The target was riboflavin kinase from Alteromonadaceae, the enzyme that phosphorylates riboflavin to give flavin mononucleotide. Its site for the binder consisted mostly of loops, bordered by a short stretch of helix.

Target sequence: MAQWKSVAGIIVQGHQVASGKAKDSPYPDGSIPLQMPFFRELGLDLSQCFPGTLNVAITPHKFKMLRPSHIFEKVEWIAGFNAETFSFAECKLVFGEISMRGYVHYPHPETKTQHFHNDQLLEVLCPFVEGIRYGDKVRLEYLQEQIDVSEQ

The starting design was a 75-residue helical minibinder: SYLAEYGLTLDDLETEKQRAAYRSLKEEYERDPTKEKRYRFMGYLVAVREYKESGGDTDSAKAAAVAYHAEARKQ

The predicted pose of the binder on its target:
């Protein structure tokens, strides 16, 4: 029996690892397109998702991964450079009348050389959401057995 | 050589994994030179160059590869 919960969020600008075309769009060009073939090979097909994350700030709430639906350890998505571990938890992004099934994409901070971690910011992979922009209010629905969202 | 075009030598591929990746990506590109294989191969060289220039920063190297692919997709 799934227990879906909901938390309010705001679309924010995340880490941009590359200059993106994302000035007017919250969909940055990022690492997702390079990582997706590896996730598919490991058992998670994200081909229905836009190949970039929406960054959802849930401040003042915080999240913690509990039992994500997928954990991929030591993914070497650029050969010969340090591997990273990724968790994915099921979610729904709700924007106005639009509701999109997707995943919270969680790169484990302990496997990065710079351990920057913000437990109030979720990276969401879902199908393209028409019209969404930085600053827009959304709701994020999540499974409480997969993600703990604490407080309020 | 491809390495020389990026200011690199074979010594800049510091591990056997890196050398194996270089050889594999080069062979795949030369056998079937699609845009996708070119971007994968050249993006790898960009990562190695940034790794060298940053003094061994793997996050910077990965970011450089990502930036290369993002720019290539605009064409």
């Amino acid at each position: 029996m799934a227990q879906w919960k909901s938390v309010a969020g705001i679309i924010v600008q995340g880490h941009q690892v590359a200059s993106g075309k994302a000035k007017d769009s919250p969909y940055p060009d990022g690492s997702i397109p390079l990582q997706m073939p590896f996730f598919r090979e490991l058992g998670l097909d994200l081909s229905q998702c836009f190949p970039g994350t929406l960054n959802v700030a849930i401040t003042p709430h915080k999240f913690k991964m509990l039992r994500p639906s997928h954990i991929f350890e030591k993914v070497e998505w650029i050969a010969g450079f340090n591997a990273e571990t990724f968790s994915f938890a099921e979610c729904k992004l709700v924007f106005g009348e639009i509701s999109m099934r997707g995943y919270v994409h969680y790169p484990h901070p302990e496997t990065k050389t710079q351990h920057f971690h913000n437990d109030q910011l979720l990276e969401v992979l879902c199908p393209f959401v028409e019209g969404i922009r930085y600053g827009d209010k959304v709701r994020l629905e999540y499974l409480q057995e997969q993600i703990d969202v604490s407080e309020q | 050589s491809y390495l020389a075009e990026y200011g690199l030598t074979l010594d800049d591929l510091e591990t056997e994994k890196q050398r194996a990746a270089y050889r594999s990506l080069k062979e795949e590109y030369e056998r079937d030179p699609t845009k996708e294989k070119r971007y994968r191969f050249m993006g790898y060289l960009v990562a190695v160059r940034e790794y060298k220039e940053s003094g061994g920063d793997t996050d910077s190297a990965k970011a450089a590869a990502v930036a290369y692919h993002a720019e290539a997709r605009k064409q």

All structures and binding outcomes described here came from computation, and none was measured.

In the starting complex, the target's Phe81 lay among binder residues Tyr44, Ala47 and Tyr51 of helix 3 and Thr58, Ala61 and Lys62 of helix 4. Binder Lys62 also formed a salt bridge with target Glu84, while helix 2 reached target Glu76 and Gly80. Each round made substitutions in the running best, which was initially this design.

In round 1, the variant carrying A61I and H69I was predicted to be a far weaker binder than the start. In helix 4, Ala61 had rested against target Phe81 and His69 against target Leu34. The variant could not be placed reliably, so no new contacts were available to explain the loss.

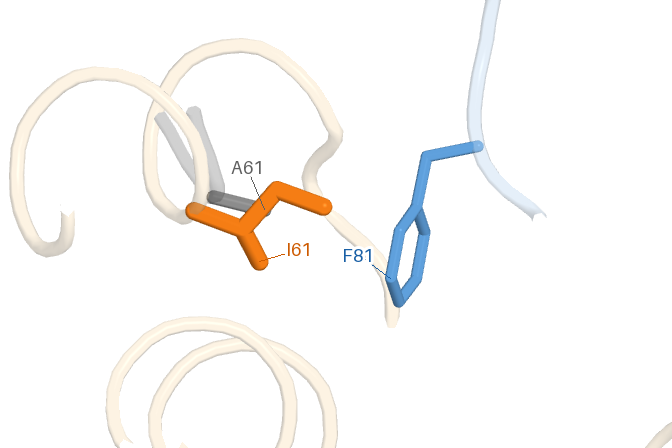
A61I beside target Phe81, with the old side chain in gray, the new one in orange and the target's residues in blue. The close-ups each come from a single predicted structure, whose polar contacts are dashed; the discussion ignores those that don't recur across predictions.

Round 2 paired K17E with H69L, and computed scoring placed it below the running best. In helix 2, Lys17 had formed a salt bridge with target Glu76; Glu17 touched target Gly80 but brought a like charge near Glu76. Leu69 kept the contact with target Leu34. Repulsion was a possible cost, but its effect could not be separated from that of losing the histidine.

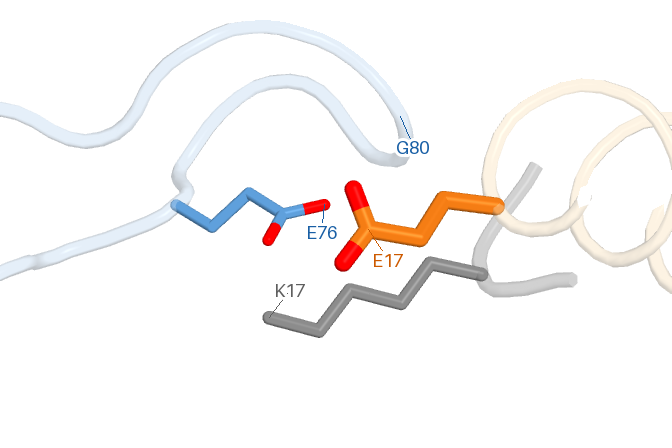
K17E with target Glu76 and Gly80.

Checked in silico, A21S with R73E looked like a downgrade in round 3. Binder Ala21 had grazed target Ala79, and Ser21 hydrogen-bonded to the backbone of target Gly80. Glu73 gave up the arginine's light touch on target Pro33. Binder Gln18 and Tyr44 both lost their hydrogen bonds to the target backbone, suggesting that the new bond came at the expense of existing ones.

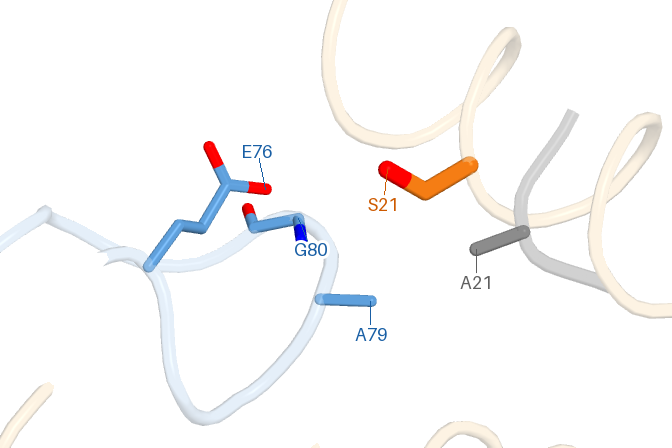
A21S with target Glu76, Ala79 and Gly80.

Predicted binding worsened with Q18M and A61L in round 4. Met18 traded the glutamine's hydrogen bond to target Gly80 for contact with target Phe81, and Leu61 reached target Ile78 as well as Phe81. Binder Ala47 and Lys62 lost contact with that ring, as though the larger leucine had crowded them away.

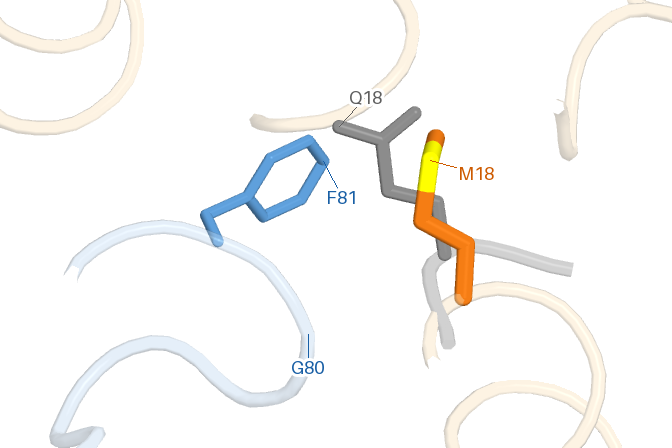
Q18M with target Gly80 and Phe81.

The computed binding call for T58V in round 5 was a gain. In helix 4, Thr58 had touched target Phe81 and Asn82, whereas Val58 kept Phe81 alone. Replacing a hydroxyl with a methyl group probably suited the aromatic neighbour. Binder Lys17, Ala21 and Ala65 also settled against target Gly80, Ala79 and Ile78, respectively, although binder Gln18 and Tyr44 lost their hydrogen bonds to the target backbone. T58V was carried forward.

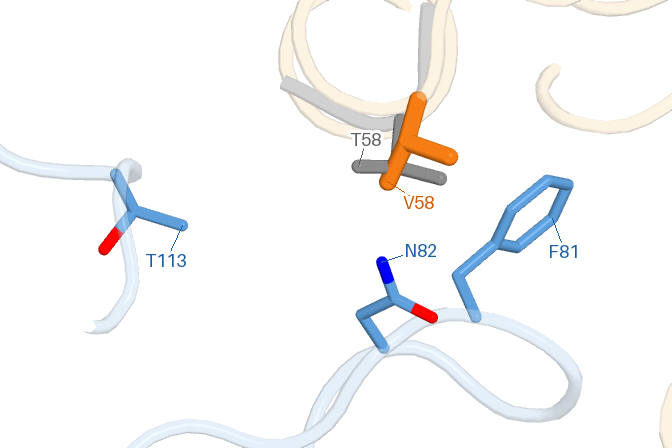
T58V with target Phe81, Asn82 and Thr113.

In round 6, the L25E and H69F variant was modelled as a weaker binder than the running best. Glu25 in helix 2 pressed on target Ala79, which leucine had only brushed, and Phe69 covered target Pro33 as well as Leu34. A carboxylate beside a nonpolar side chain may have been costly, and binder Ala65 lost its contact with target Ile78.

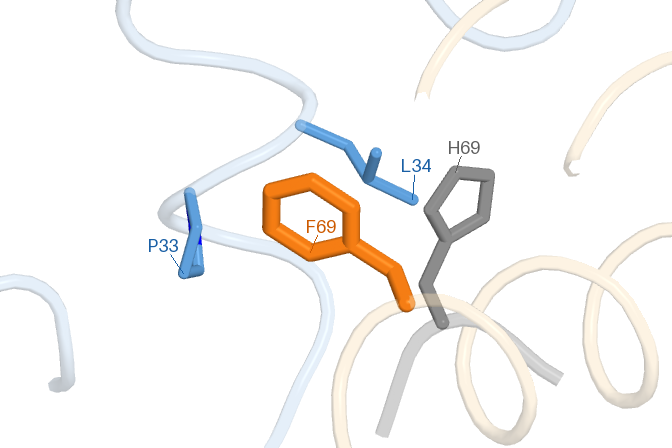
H69F with target Pro33 and Leu34.

Computed scoring of V66R in round 7 placed it far below the running best. Val66 of helix 4 had fitted against target Gly30, Ser31 and Trp77. No dependable arrangement emerged with arginine, whose long, charged side chain probably could not be accommodated there.

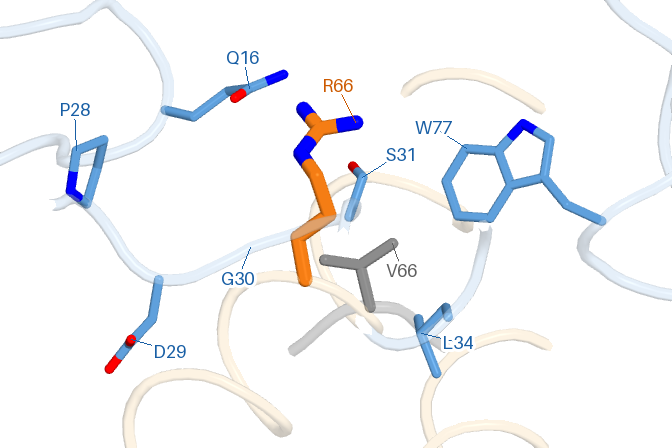
V66R among target residues including Gly30, Ser31, Leu34 and Trp77.

Round 8 checked Q18M with Y51F in silico, and the pair looked like an upgrade. Gln18 had lain against target Gly80, while Met18 only skimmed Gly80 and Phe81. Binder Phe51 met Phe81 as the tyrosine had. Both substitutions reduced polarity near that ring, but the contacts offered no clear explanation for the gain. Both were kept.

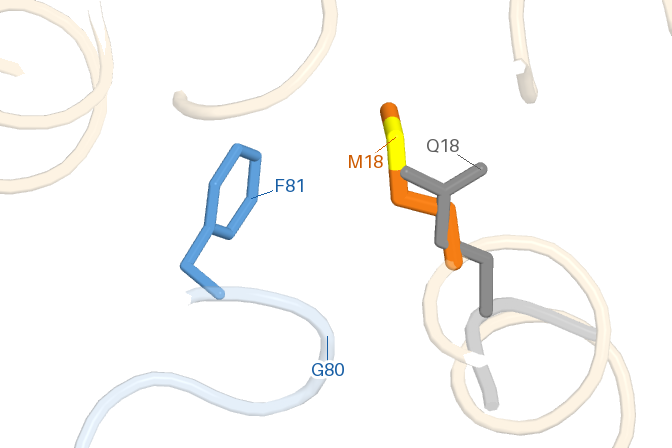
Q18M beside target Gly80 and Phe81.

Predicted binding improved in round 9 with K17E and the reversion F51Y. Glu17 gave up the salt bridge to target Glu76 but stayed against Gly80, without the close approach of like charges seen in round 2. Tyr51 still met target Phe81, and binder Asp59 gained a hydrogen bond to target Gln114. The salt bridge thus appeared dispensable, though neither substitution could take sole credit. The running best now carried K17E, Q18M and T58V.

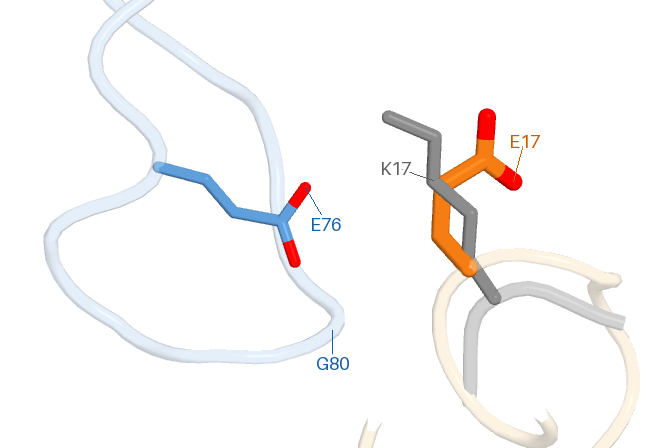
K17E beside target Glu76 and Gly80.

The computed call for H69L with A70R in round 10 was a large loss. Leu69 retained contact with target Leu34, and Arg70 only brushed target Gln16 and Asp29, little more than alanine had done. Binder Lys62 no longer rested on target Asn82, but these modest changes did not explain the size of the drop.

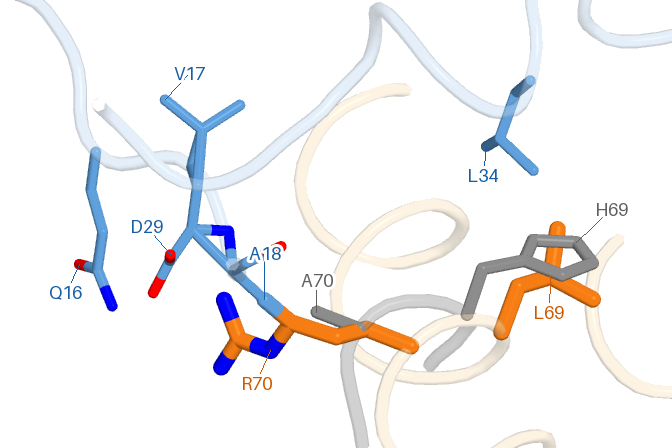
A70R and H69L with target residues including Gln16, Asp29 and Leu34.

In round 11, the A65L and V66S variant was predicted to be a far weaker binder than the running best. Leu65 added target Leu34 to its contact with Ile78, while Ser66 kept target Gly30, gained Ser31 and lost Trp77. Binder Met18 and Val48, which touched target Phe81 in the running best, came away from it. Extra bulk at position 65 or lost nonpolar contact at 66 could have unsettled the fit.

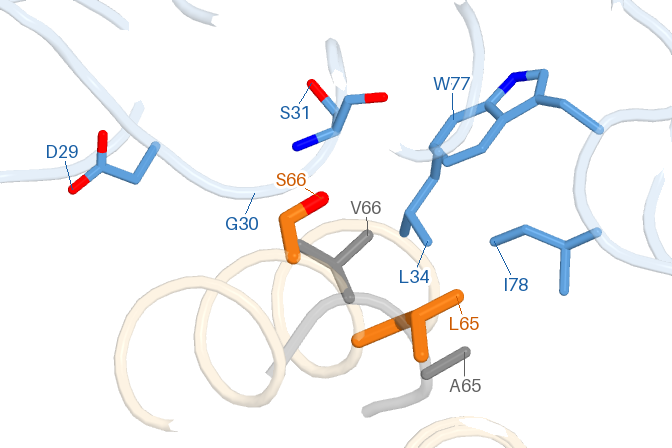
V66S and A65L with target residues including Gly30, Leu34, Trp77 and Ile78.

Computed scoring put M18R, in round 12, far below the running best. Arg18 kept the methionine's contact with target Phe81 and added a hydrogen bond to the backbone of Gly80, but binder Val58 and Ala65 parted from target Thr113 and Ile78. The new bond apparently did not repay those losses or the cost of placing a charge in nonpolar surroundings.

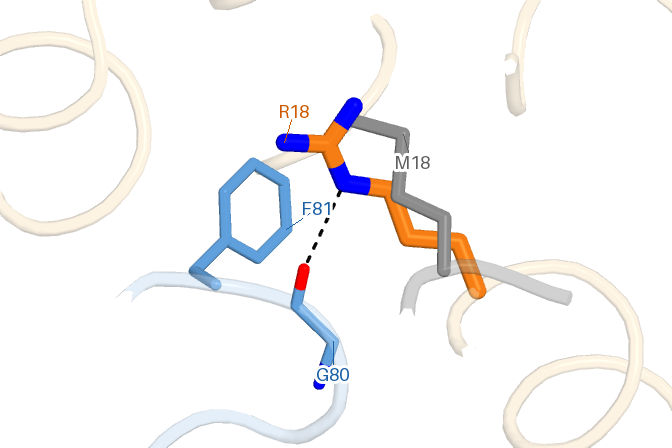
M18R with target Gly80 and Phe81.

Examined in silico in round 13, V66F looked like a severe downgrade. Valine had nestled against target Gly30 and Trp77, and with phenylalanine the complex could not be modelled with confidence. Since an aromatic side chain fared poorly just as arginine had, size was the likely shared problem.

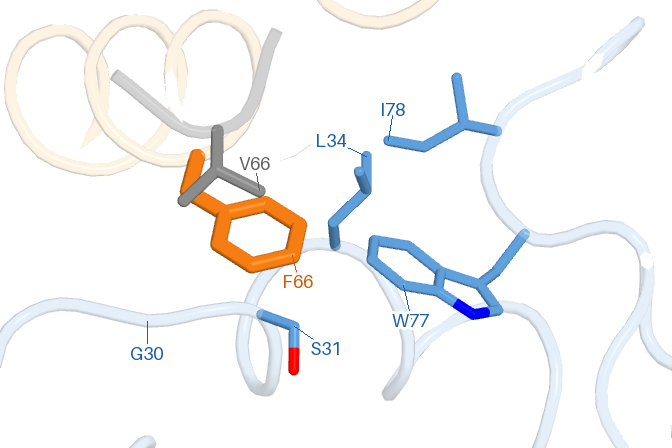
V66F with target Gly30, Ser31, Leu34, Trp77 and Ile78.

Predicted binding worsened sharply with A61I alone in round 14. Ile61 still touched target Phe81, but binder Val58 and Lys62 lost that ring, and Lys62 also lost its hydrogen bond to the backbone of target Asn82. The branched side chain seemed to hold its neighbours off the target, which may also have contributed in round 1.

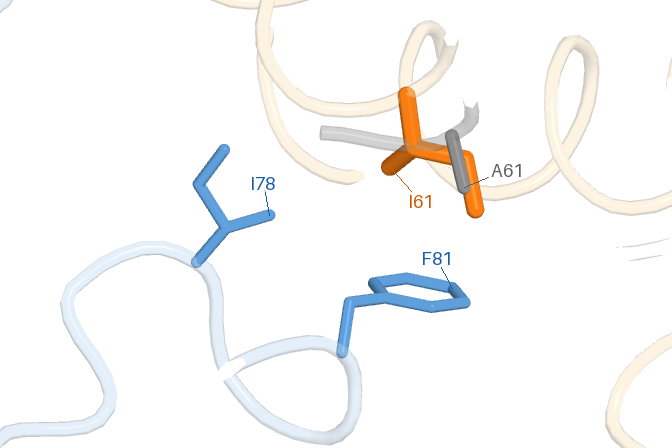
A61I with target Ile78 and Phe81.

The computed call for A61L in round 15 was a large loss. Where alanine had sat against target Phe81, leucine yielded no trustworthy bound structure. Every enlargement tried at binder position 61 had fared badly, suggesting that alanine left room the ring needed.

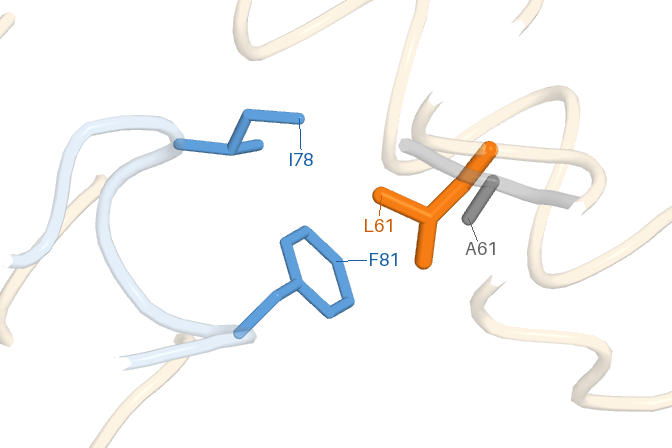
A61L with target Ile78 and Phe81.

In round 16, the Y51R and H69F variant was expected to bind far more weakly than the running best. Arg51 stayed on target Phe81 and hydrogen-bonded to the backbone of Gly80, while Phe69 again spanned target Pro33 and Leu34. However, binder Met18 and Val48 lost Phe81, and binder Glu17 approached target Glu76. The added contacts may have been outweighed by a looser enclosure of the ring.

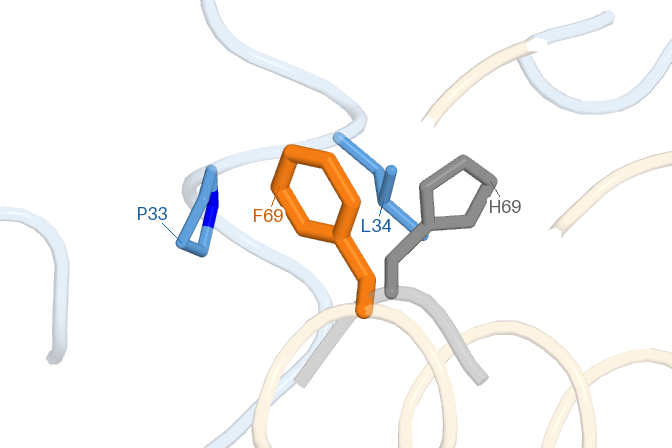
H69F beside target Pro33 and Leu34.

Computed scoring of L25M in round 17 placed it far below the running best. Leu25 had only grazed target Ala79, and Met25 made no lasting contact, yet the binder shifted on the target. Its Met18 and Val48 left target Phe81, its Ala21 left target Ala79, and its Glu17 neared target Glu76. Leucine may have served mainly to position helix 2.

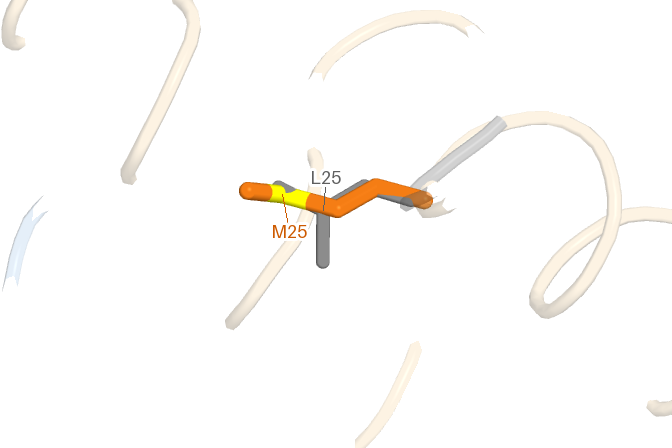
L25M, with the old binder laid onto the new pose and no target residue near enough to be drawn.

The best design overall was that of round 9, which carried K17E, Q18M and T58V and was predicted to bind far better than the start, through a confidently modelled interface.

Final sequence: SYLAEYGLTLDDLETEEMRAAYRSLKEEYERDPTKEKRYRFMGYLVAVREYKESGGDVDSAKAAAVAYHAEARKQ

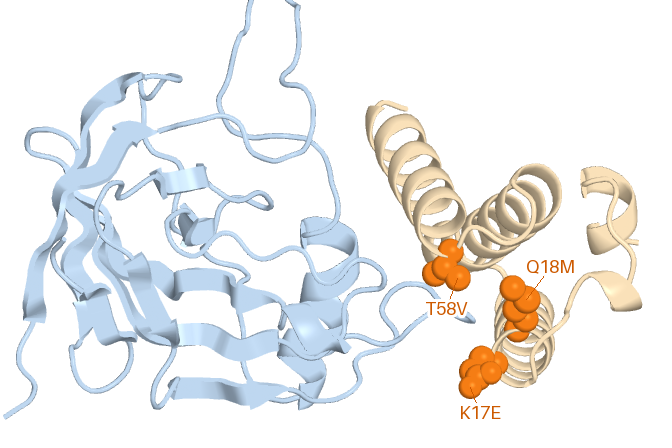
The final complex, with the target in pale blue, the binder in pale orange and the side chains that differ from the start as orange spheres.

Above all, the predictions favored a close, largely nonpolar enclosure of target Phe81, built from binder Met18, Ala47, Val48, Tyr51, Val58, Ala61 and Lys62. They preferred valine to threonine at position 58, methionine to arginine at 18, and a side chain as small as alanine at 61, and every running best had an aromatic ring at 51. Polar anchors lay alongside, with binder Lys62 engaging target Asn82 and Glu84, and binder Asp59 bonding to target Thr113 and Gln114.

Farther along helix 4, the favored design kept Ala65 against target Ile78, a compact, nonpolar Val66 against target Gly30 and Trp77, and His69 against target Leu34, although positions 65 and 69 were never changed alone. The predictions argued against bulk at binder positions 61 and 66, against replacing binder Leu25 despite its slight contact, and against gaining a hydrogen bond to target Gly80 at the expense of the surrounding packing.